# Designing an antibody Fv against a Gynuella sunshinyii lipoprotein

The target is a putative periplasmic or secreted lipoprotein from Gynuella sunshinyii, or possibly one domain of it. The binding site combines a helical surface with a neighboring loop.

Target sequence: MAPDYSNDLSARTVGEVMDDNNIEAQVEEDIVASDPIFKDARIRVISHSGKVLIVGQVPEQRLIPIATQIAQKVRKVTSVHNELTVGPKLSAAIKANDSWQAIKVKSRMFTTDNFPSKNINIIVENGIVYLMGRVSKDIAQRAGQIASEVGGVQKVVLLFEEPSKL

Starting Fv: VH: EVQLVESGAEVVKPGASVKMSCKASGYTFTGYIMHWIKQTPGQGLEWIGAIFPKNGLTSYTQKFKVKATLTSDKSSSTAYMQLSSLTSEDSAVYFCARLPSGDRDRSSYWGQGTSVTVSS VL: DIVMTQSPASLTVSLGQRATISCRASKSEFYSSNWDLHWYQQRPGQPPKLLIYLISKLASGVPARFNGSGSGTDFTLNIHPVEEEDAATYYCQHDFYVPITFGSGTKLEIK

Folding the sequences together gives this model.
């Protein structure tokens, strides 16, 4: 049994990580199964503690709310943040640059003194940095500031939840 | 007193491989991106790629994706670059470097360079 | 890839005068207005040394006679007054879009 009785209320348990992995897979599968036009889309699904982020590109505006409705029906999903845009799938060059930006943000957070970088998921899609995790309001604001100061980062979206307060 | 110390010069034959090292000291090795840059006379500076030692993620210029392999060893604070299938066009000086990445990076740190000569 | 075009390729300047070096970035395939643009000095037989980071900020220990400026895709390094130790090759470099690229270099000579 994993030592998941930590005092760190920001860390996910092994069970929460497994639930998030299952949510990601189920949402992605259900979206693709819902309409064959999604084969022409780029869809990335990330879940942290049941909070779901959907990013990518779809060929038509009407598909955006459909993806949200599908994700909301999956077990243990607590909220859905749909950041899909209408347009062509990202080129390999843009995807490579997104990965480069994610590396830079991760390095900056890791080297920041007294900062719980391990509790923050960093997702970069089409030049936009999304931050997810279970952290205090103060840490969330600091995370946004740190990410915004990294070279080449233009936009940061905060998608944090607070740890259990009581 | 950040220091990057590279391995010594290499003279090799075409078709061989070389593996050079860059030992870092004076900072938290795993937290900073390590870059590799090629310098040839008359051609200036070419970025080969970079590695983030904490998790081993890499990024490369397309032309070097097959030529170069970047690795690191956290326990020795050492970054490595292997160049394969060497030709005379690979004769150059190769630098490892820690480059600026944002508002608070006021310095760069460069190794002394590893000279590679490919001779027939 | 972003191509960094430097001019001039070489430049001869009298002691005490102004040296001006230009760097222009191509516009291909970038989606951000923020430029991570840096300037380096390299003396023969030495690695490059950072002079200016983020267009206009002085690196640690760099004297104020070095000045960086620019906007859009056009950037300038000014050295005034030029001193004898400034004889070197100067490179611009971006880290806005991968792959990172350097300018072709400008050799500064003092007469």
């Amino acid at each position: 049994m994993a030592p998941d009785y930590s005092n760190d209320l920001s860390a996910r348990t092994v069970g929460e990580v497994m639930d998030d992995n299952n949510i990601e897979a189920q949402v992605e599968e259900d979206i693709v199964a819902s309409d064959p036009i999604f084969k022409d889309a780029r869809i990335r699904v990330i879940s942290h503690s049941g909070k779901v982020l959907i990013v990518g590109q779809v060929p038509e505006q009407r598909l955006i709310p459909i993806a949200t409705q599908i994700a909301q029906k999956v077990r243990k999903v607590t909220s859905v943040h749909n950041e899909l845009t209408v347009g062509p799938k990202l080129s390999a060059a843009i995807k490579a640059n997104d990965s480069w930006q994610a590396i830079k943000v991760k390095s900056r957070m890791f080297t920041t003194d007294n900062f719980p970088s391990k509790n923050i998921n960093i997702i970069v899609e089409n030049g936009i940095v999304y931050l997810m995790g279970r952290v205090s309001k103060d840490i969330a604001q600091r995370a946004g500031q740190i990410a915004s100061e990294v070279g080449g980062v233009q936009k940061v979206v905060l998608l944090f939840e607070e740890p259990s307060k009581l | 007193e950040v220091q990057l110390v590279e391995s010594g010069a290499e003279v090799v034959k075409p078709g061989a491989s070389v593996k050079m090292s860059c030992k870092a000291s004076g900072y938290t090795f795993t937290g900073y991106i390590m870059h590799w840059i090629k310098q040839t006379p008359g051609q200036g500076l070419e970025w080969i790629g970079a590695i983030f030692p904490k998790n081993g993620l890499t990024s490369y210029t397309q032309k070097f994706k097959v030529k170069a392999t970047l690795t690191s060893d956290k326990s020795s604070s050492t970054a490595y670059m292997q160049l394969s299938s060497l030709t005379s066009e690979d004769s150059a000086v190769y630098f490892c470097a820690r480059l600026p990445s944002g508002d608070r990076d006021r310095s760069s740190y460069w190794g002394q360079g590893t000279s590679v000569t490919v001779s027939s | 890839d972003i191509v960094m075009t430097q001019s001039p390729a070489s430049l001869t300047v009298s002691l005490g005068q102004r040296a001006t070096i230009s760097c222009r970035a191509s516009k291909s395939e970038f989606y951000s207005s923020n430029w991570d643009l840096h300037w380096y000095q390299q003396r023969p037989g030495q690695p490059p040394k950072l002079l200016i980071y983020l267009i206009s900020k002085l690196a640690s220990g760099v004297p104020a006679r070095f000045n960086g400026s620019g906007s859009g895709t056009d950037f300038t390094l000014n050295i005034h007054p030029v001193e004898e130790e400034d004889a070197a090759t100067y490179y611009c470099q971006h880290d806005f879009y991968v792959p990172i690229t350097f300018g072709s270099g400008t050799k500064l000579e003092i007469k």

The prefixes H: and L: mark the antibody's heavy and light chains, and unprefixed residues belong to the target. Numbering is sequential along each chain and follows no antibody scheme. All structures and binding changes described here are computational predictions, not observations. Each design is made from, and compared with, the best one so far, called the parent sequence.

## The surface around W100 and N97

The first design is H:I33W + L:Y97T. In CDR-H1, H:I33 packs against W100, I103, K104 and S107, while L:Y97 in CDR-L3 rests on N97. The pair severely underperforms in silico and is discarded. No reliable pose emerges, so the new contacts are unknown. Tryptophan may be too bulky for position H:33, although the loss of the light-chain ring could also matter.

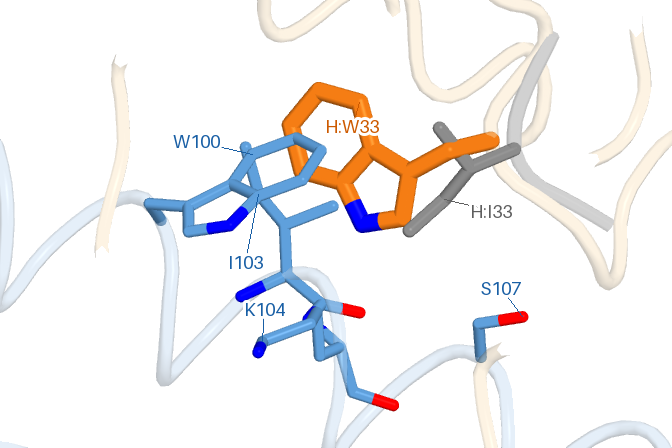
H:I33W is overlaid on the parent's pose near W100, I103, K104 and S107, with the old side chain gray, the new one orange and target residues blue. In every panel, a dashed line is a polar contact in that particular model; the text counts only contacts that most of the models share.

Next comes H:A50L + L:D95N. H:A50 in CDR-H2 touches W100, and L:D95 in CDR-L3 hydrogen-bonds to W100 and forms a salt bridge with K104. Predicted affinity decreases sharply, and the parent sequence stays. Both new residues still contact W100, but the salt bridge is gone, the pose shifts, and heavy-chain packing on W100, K104 and K106 thins. The missing charge, crowding by leucine, or both could be responsible.

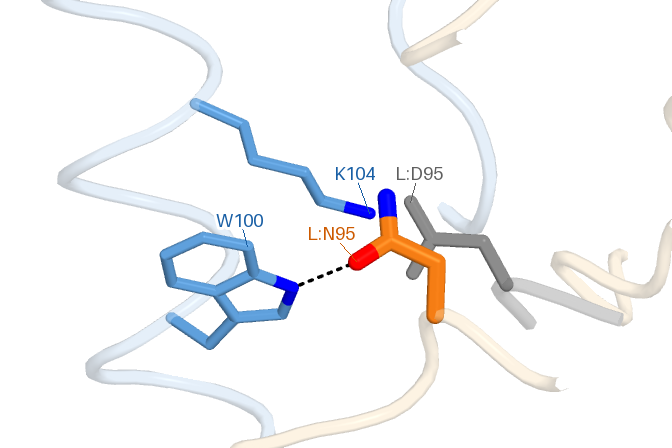
L:D95N is shown with W100 and K104.

L:Y31N replaces a CDR-L1 tyrosine that hydrogen-bonds to N97 and lies against G127. The substitution is predicted to be harmless, but offers no gain and is not kept. Asparagine makes no lasting contact with the target, and H:W47 leaves W100. Meanwhile H:R104 pairs with E149 and L:F96 meets G152, so the tyrosine's contribution appears small or replaceable.

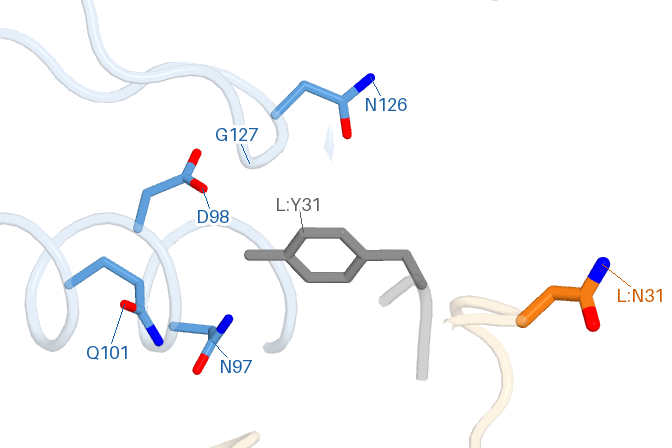
L:Y31N is shown with N97, Q101 and G127.

H:I33L exchanges the isoleucine lying against W100, I103, K104 and S107 for its isomer. This design underperforms by a wide margin in silico and is dropped. Leucine retains W100 and I103 but loses K104 and S107, despite new light-chain packing on G151 and G152. Since the two side chains are equal in size, the fit probably depends on isoleucine's branch close to the backbone.

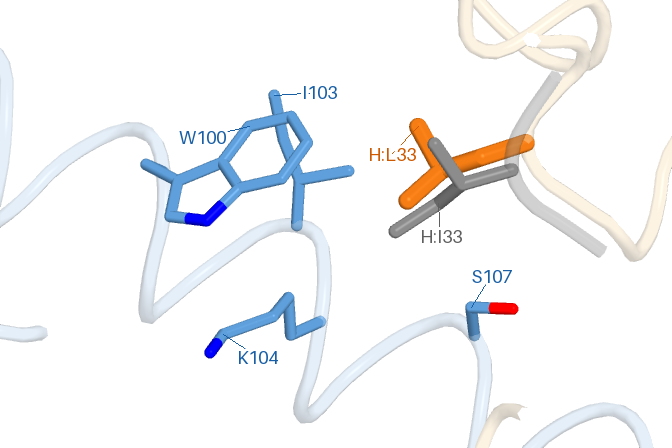
H:I33L is shown with W100, I103, K104 and S107.

H:I33S + H:H35L alters the same isoleucine along with a CDR-H1 histidine that packs on W100. The combination is predicted to be harmful and is set aside. Serine only grazes I103 and S107, and leucine has no stable contact. The pose moves, giving H:S59 a hydrogen bond to the A96 backbone but separating H:G31 from S107 and H:F52 from I103 and S107. Lost packing is a plausible cause, though neither substitution can be blamed alone.

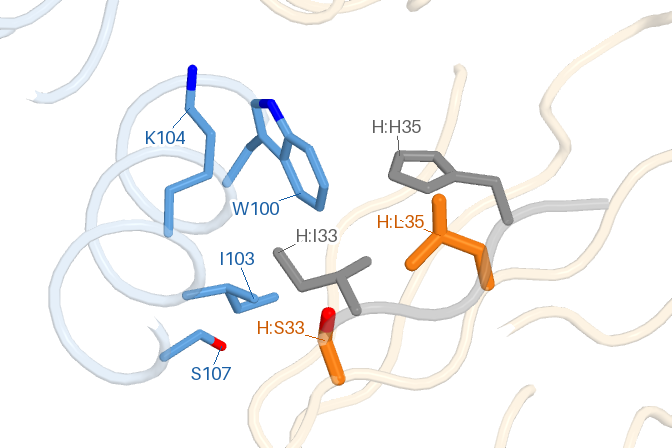
H:I33S + H:H35L is shown with W100, I103, K104 and S107.

## The region of R108 and the glycine loop

In CDR-H3, H:S101Y replaces a serine that only brushes R108. Predicted affinity is essentially unchanged, so the parent sequence stands. Tyrosine packs on K104 and S107, hydrogen-bonds to S107, and makes a backbone hydrogen bond with G151. However, H:I33 loses S107, and L:D95 and L:I100 no longer pack on W100. The gains may simply be offset by these losses.

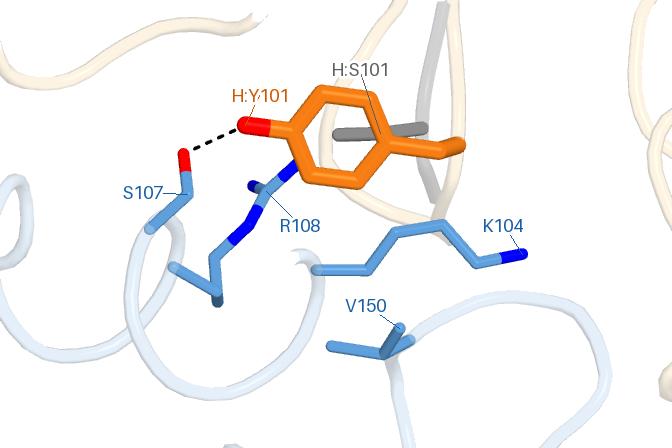
H:S101Y is shown with K104, S107 and R108.

H:S101L + L:S32A changes that serine again, together with a CDR-L1 serine in slight contact with Q154. This design outperforms its parent in silico and becomes the parent sequence. Leucine packs against K104 and R108, whose long aliphatic stems can accommodate a nonpolar neighbor. Alanine has no persistent contact in this model. The leucine is thus the likelier source of the gain, but it is not tested alone.

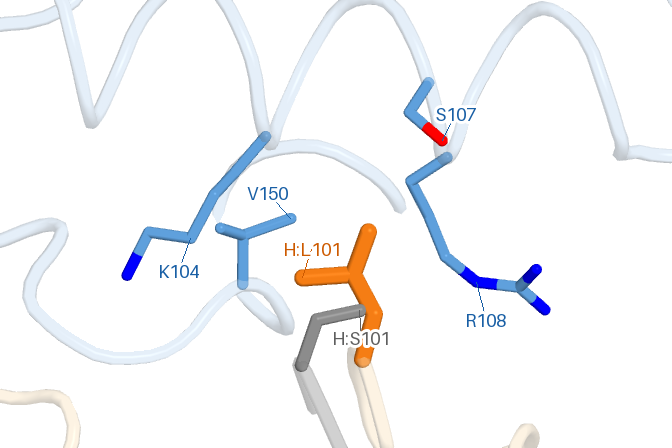
H:S101L is shown with K104, S107 and R108.

L:F96Y adds a hydroxyl to a CDR-L3 ring that lightly touches N97, Q101 and G152. The prediction is neutral, and phenylalanine is retained. Tyrosine packs on G152 but forms no hydrogen bond to the target, which may be why it adds little.

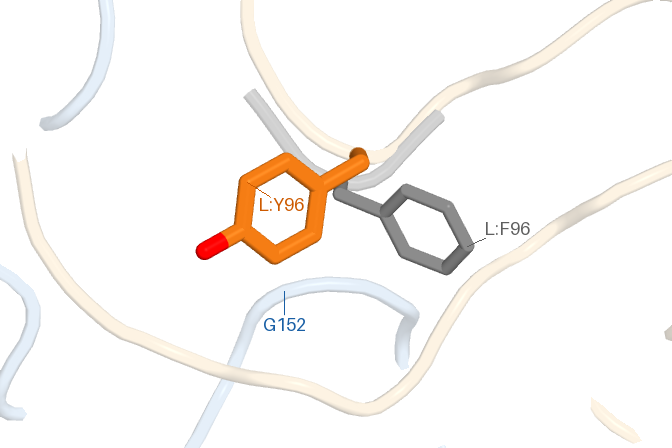
L:F96Y is shown with G152.

## The basic side chains K106 and R108

The next design is H:N55D + H:R104Y. H:N55 in CDR-H2 scarcely reaches K106, while H:R104 in CDR-H3 lies against R108, placing like charges together. Predicted affinity increases, and both substitutions enter the parent sequence. Aspartate forms a salt bridge with K106. Tyrosine packs on R108 and E149 and hydrogen-bonds to the latter, although L:D36 loses its packing on G151 and L:D95 a backbone hydrogen bond with K104. Each substitution makes the binder less positive near a basic residue, so either or both may explain the gain.

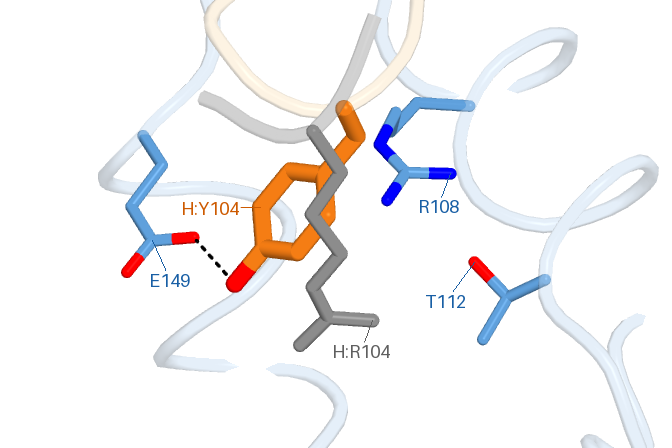
H:R104Y is shown with R108 and E149.

H:T28I + H:F52E involves a CDR-H1 threonine at the margin of F110 and a CDR-H2 phenylalanine spanning I103, K106 and S107. The design underperforms in silico and is not adopted. Isoleucine remains just as marginal to F110. Glutamate keeps I103 and gains a salt bridge with K106, but gives up packing on K106 and S107. An extra charge pair may be poor compensation for a nonpolar side chain here, though H:T28I could contribute.

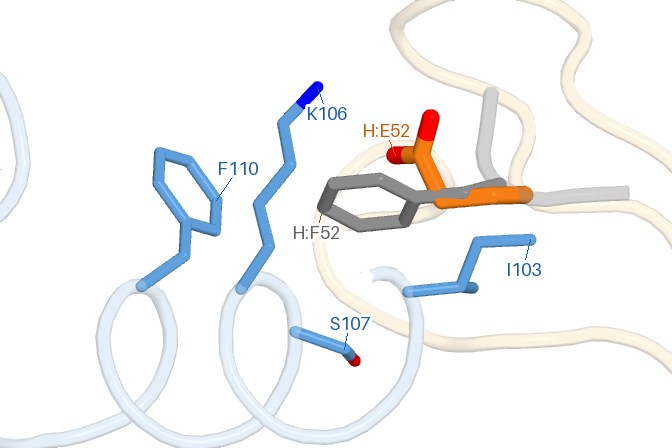
H:F52E is shown with I103, K106 and S107.

## The light chain at A96 and N97

L:V98H replaces a CDR-L3 valine that packs on A96, N97 and W100 and shares a backbone hydrogen bond with N97. The substitution is predicted to be helpful and joins the parent sequence. Histidine makes the same set of contacts, so these do not explain the improvement. Its flat, polar ring may fit this mixed surface more closely.

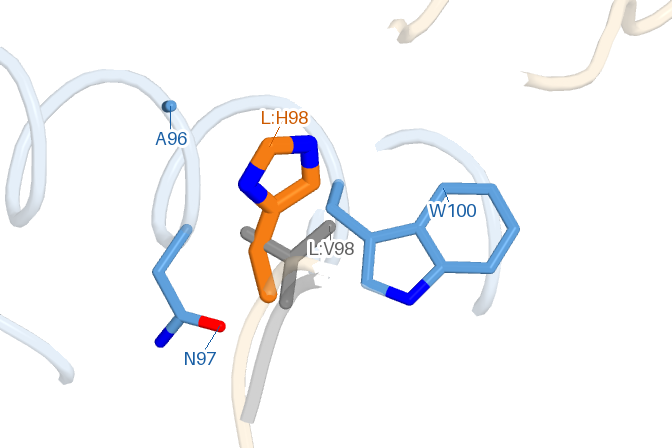
L:V98H is shown with A96, N97 and W100.

## The heavy chain from S107 to T111

H:Y104S removes the CDR-H3 ring that, in the current parent, packs on R108. Predicted affinity holds about level, and tyrosine stays. Serine hydrogen-bonds to R108 instead. The ring therefore seems dispensable, suggesting that the earlier gain owes more to removing arginine, adding H:D55, or both.

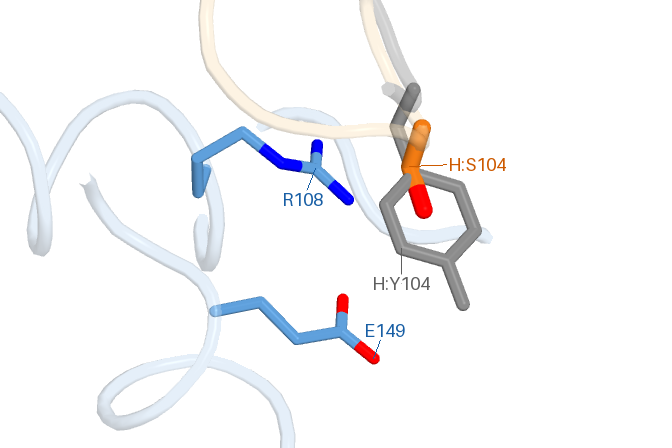
H:Y104S is shown with R108 and E149.

H:Y32I + L:F96I replaces two aromatic residues, one in CDR-H1 resting on T111 and the other grazing G152. The pair is predicted to be harmless but no better, and is not carried forward. The isoleucines pack on T111 and G152 respectively, and H:Y104 also reaches T111. Ordinary nonpolar contact appears sufficient at these positions.

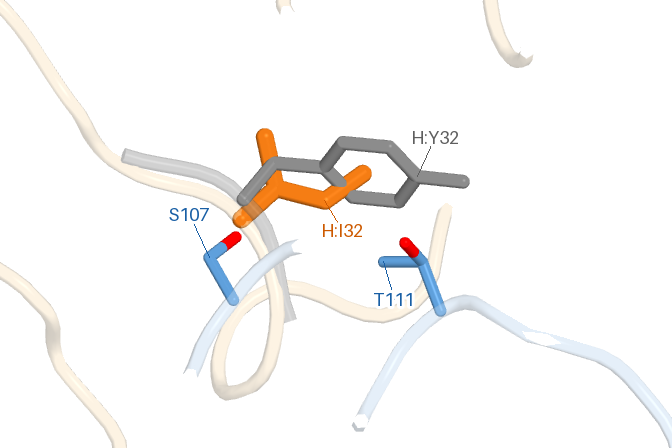
H:Y32I is shown with S107 and T111.

H:F52M + H:L101F changes the phenylalanine on I103, K106 and S107 and the leucine on K104 and R108. In silico it performs about as well as the parent sequence, which is kept. Methionine retains only S107, whereas the new phenylalanine covers K104, S107, R108 and V150, and H:Y104 hydrogen-bonds to the E149 backbone. A loss at one position may balance a gain at the other, or both substitutions may be neutral.

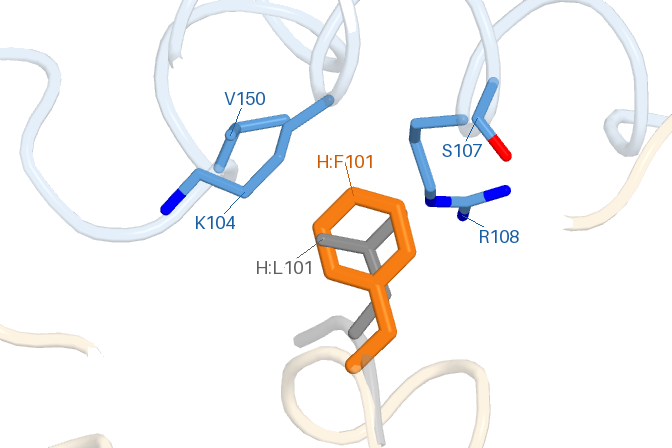
H:L101F is shown with K104, S107, R108 and V150.

## The assembled interface

The best design carries H:N55D + H:S101L + H:R104Y + L:S32A + L:V98H. It greatly outperforms the starting Fv in silico, and its interface is predicted with confidence. In this model L:A32 packs on Q154, while the H:D55 salt bridge and the H:Y104 bond to E149 do not appear, so neither interaction should be relied on.

Best Fv: VH: EVQLVESGAEVVKPGASVKMSCKASGYTFTGYIMHWIKQTPGQGLEWIGAIFPKDGLTSYTQKFKVKATLTSDKSSSTAYMQLSSLTSEDSAVYFCARLPLGDYDRSSYWGQGTSVTVSS VL: DIVMTQSPASLTVSLGQRATISCRASKSEFYASNWDLHWYQQRPGQPPKLLIYLISKLASGVPARFNGSGSGTDFTLNIHPVEEEDAATYYCQHDFYHPITFGSGTKLEIK

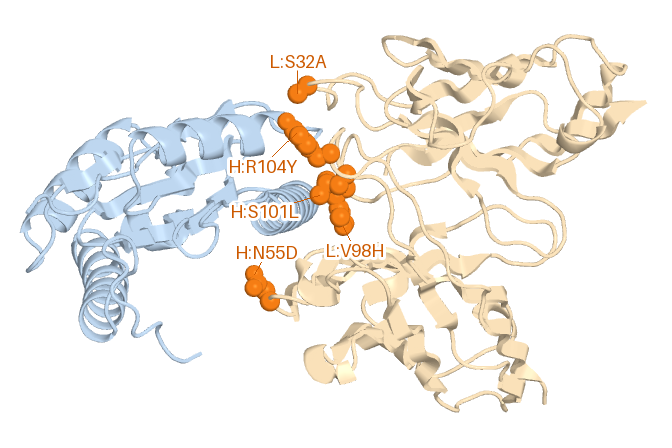
The whole complex is shown with the target pale blue, the binder pale orange and the side chains that differ from the start as orange spheres.

## What the target asks of a binder

The predictions favor a close fit around W100 and the helical residues that follow it. H:I33 is the clearest requirement: even leucine is predicted to be very harmful there. H:H35, H:W47, H:A50, H:S59 and L:I100 help enclose W100, and L:D95 supplies a hydrogen bond to it and an acidic partner for K104. Histidine is preferred over valine at L:98, and a nonpolar side chain such as phenylalanine suits H:52.

Near K104, K106 and R108, the favored combination is leucine at H:101, aspartate at H:55 and an uncharged residue at H:104, although these gains all arise in paired substitutions. Positions L:31, L:96 and H:32 appear tolerant.

The predictions argue against reshaping H:33 and against placing a positive charge beside R108. With less certainty, they also discourage enlarging H:A50, neutralizing L:D95 or trading the packing at H:52 for a salt bridge.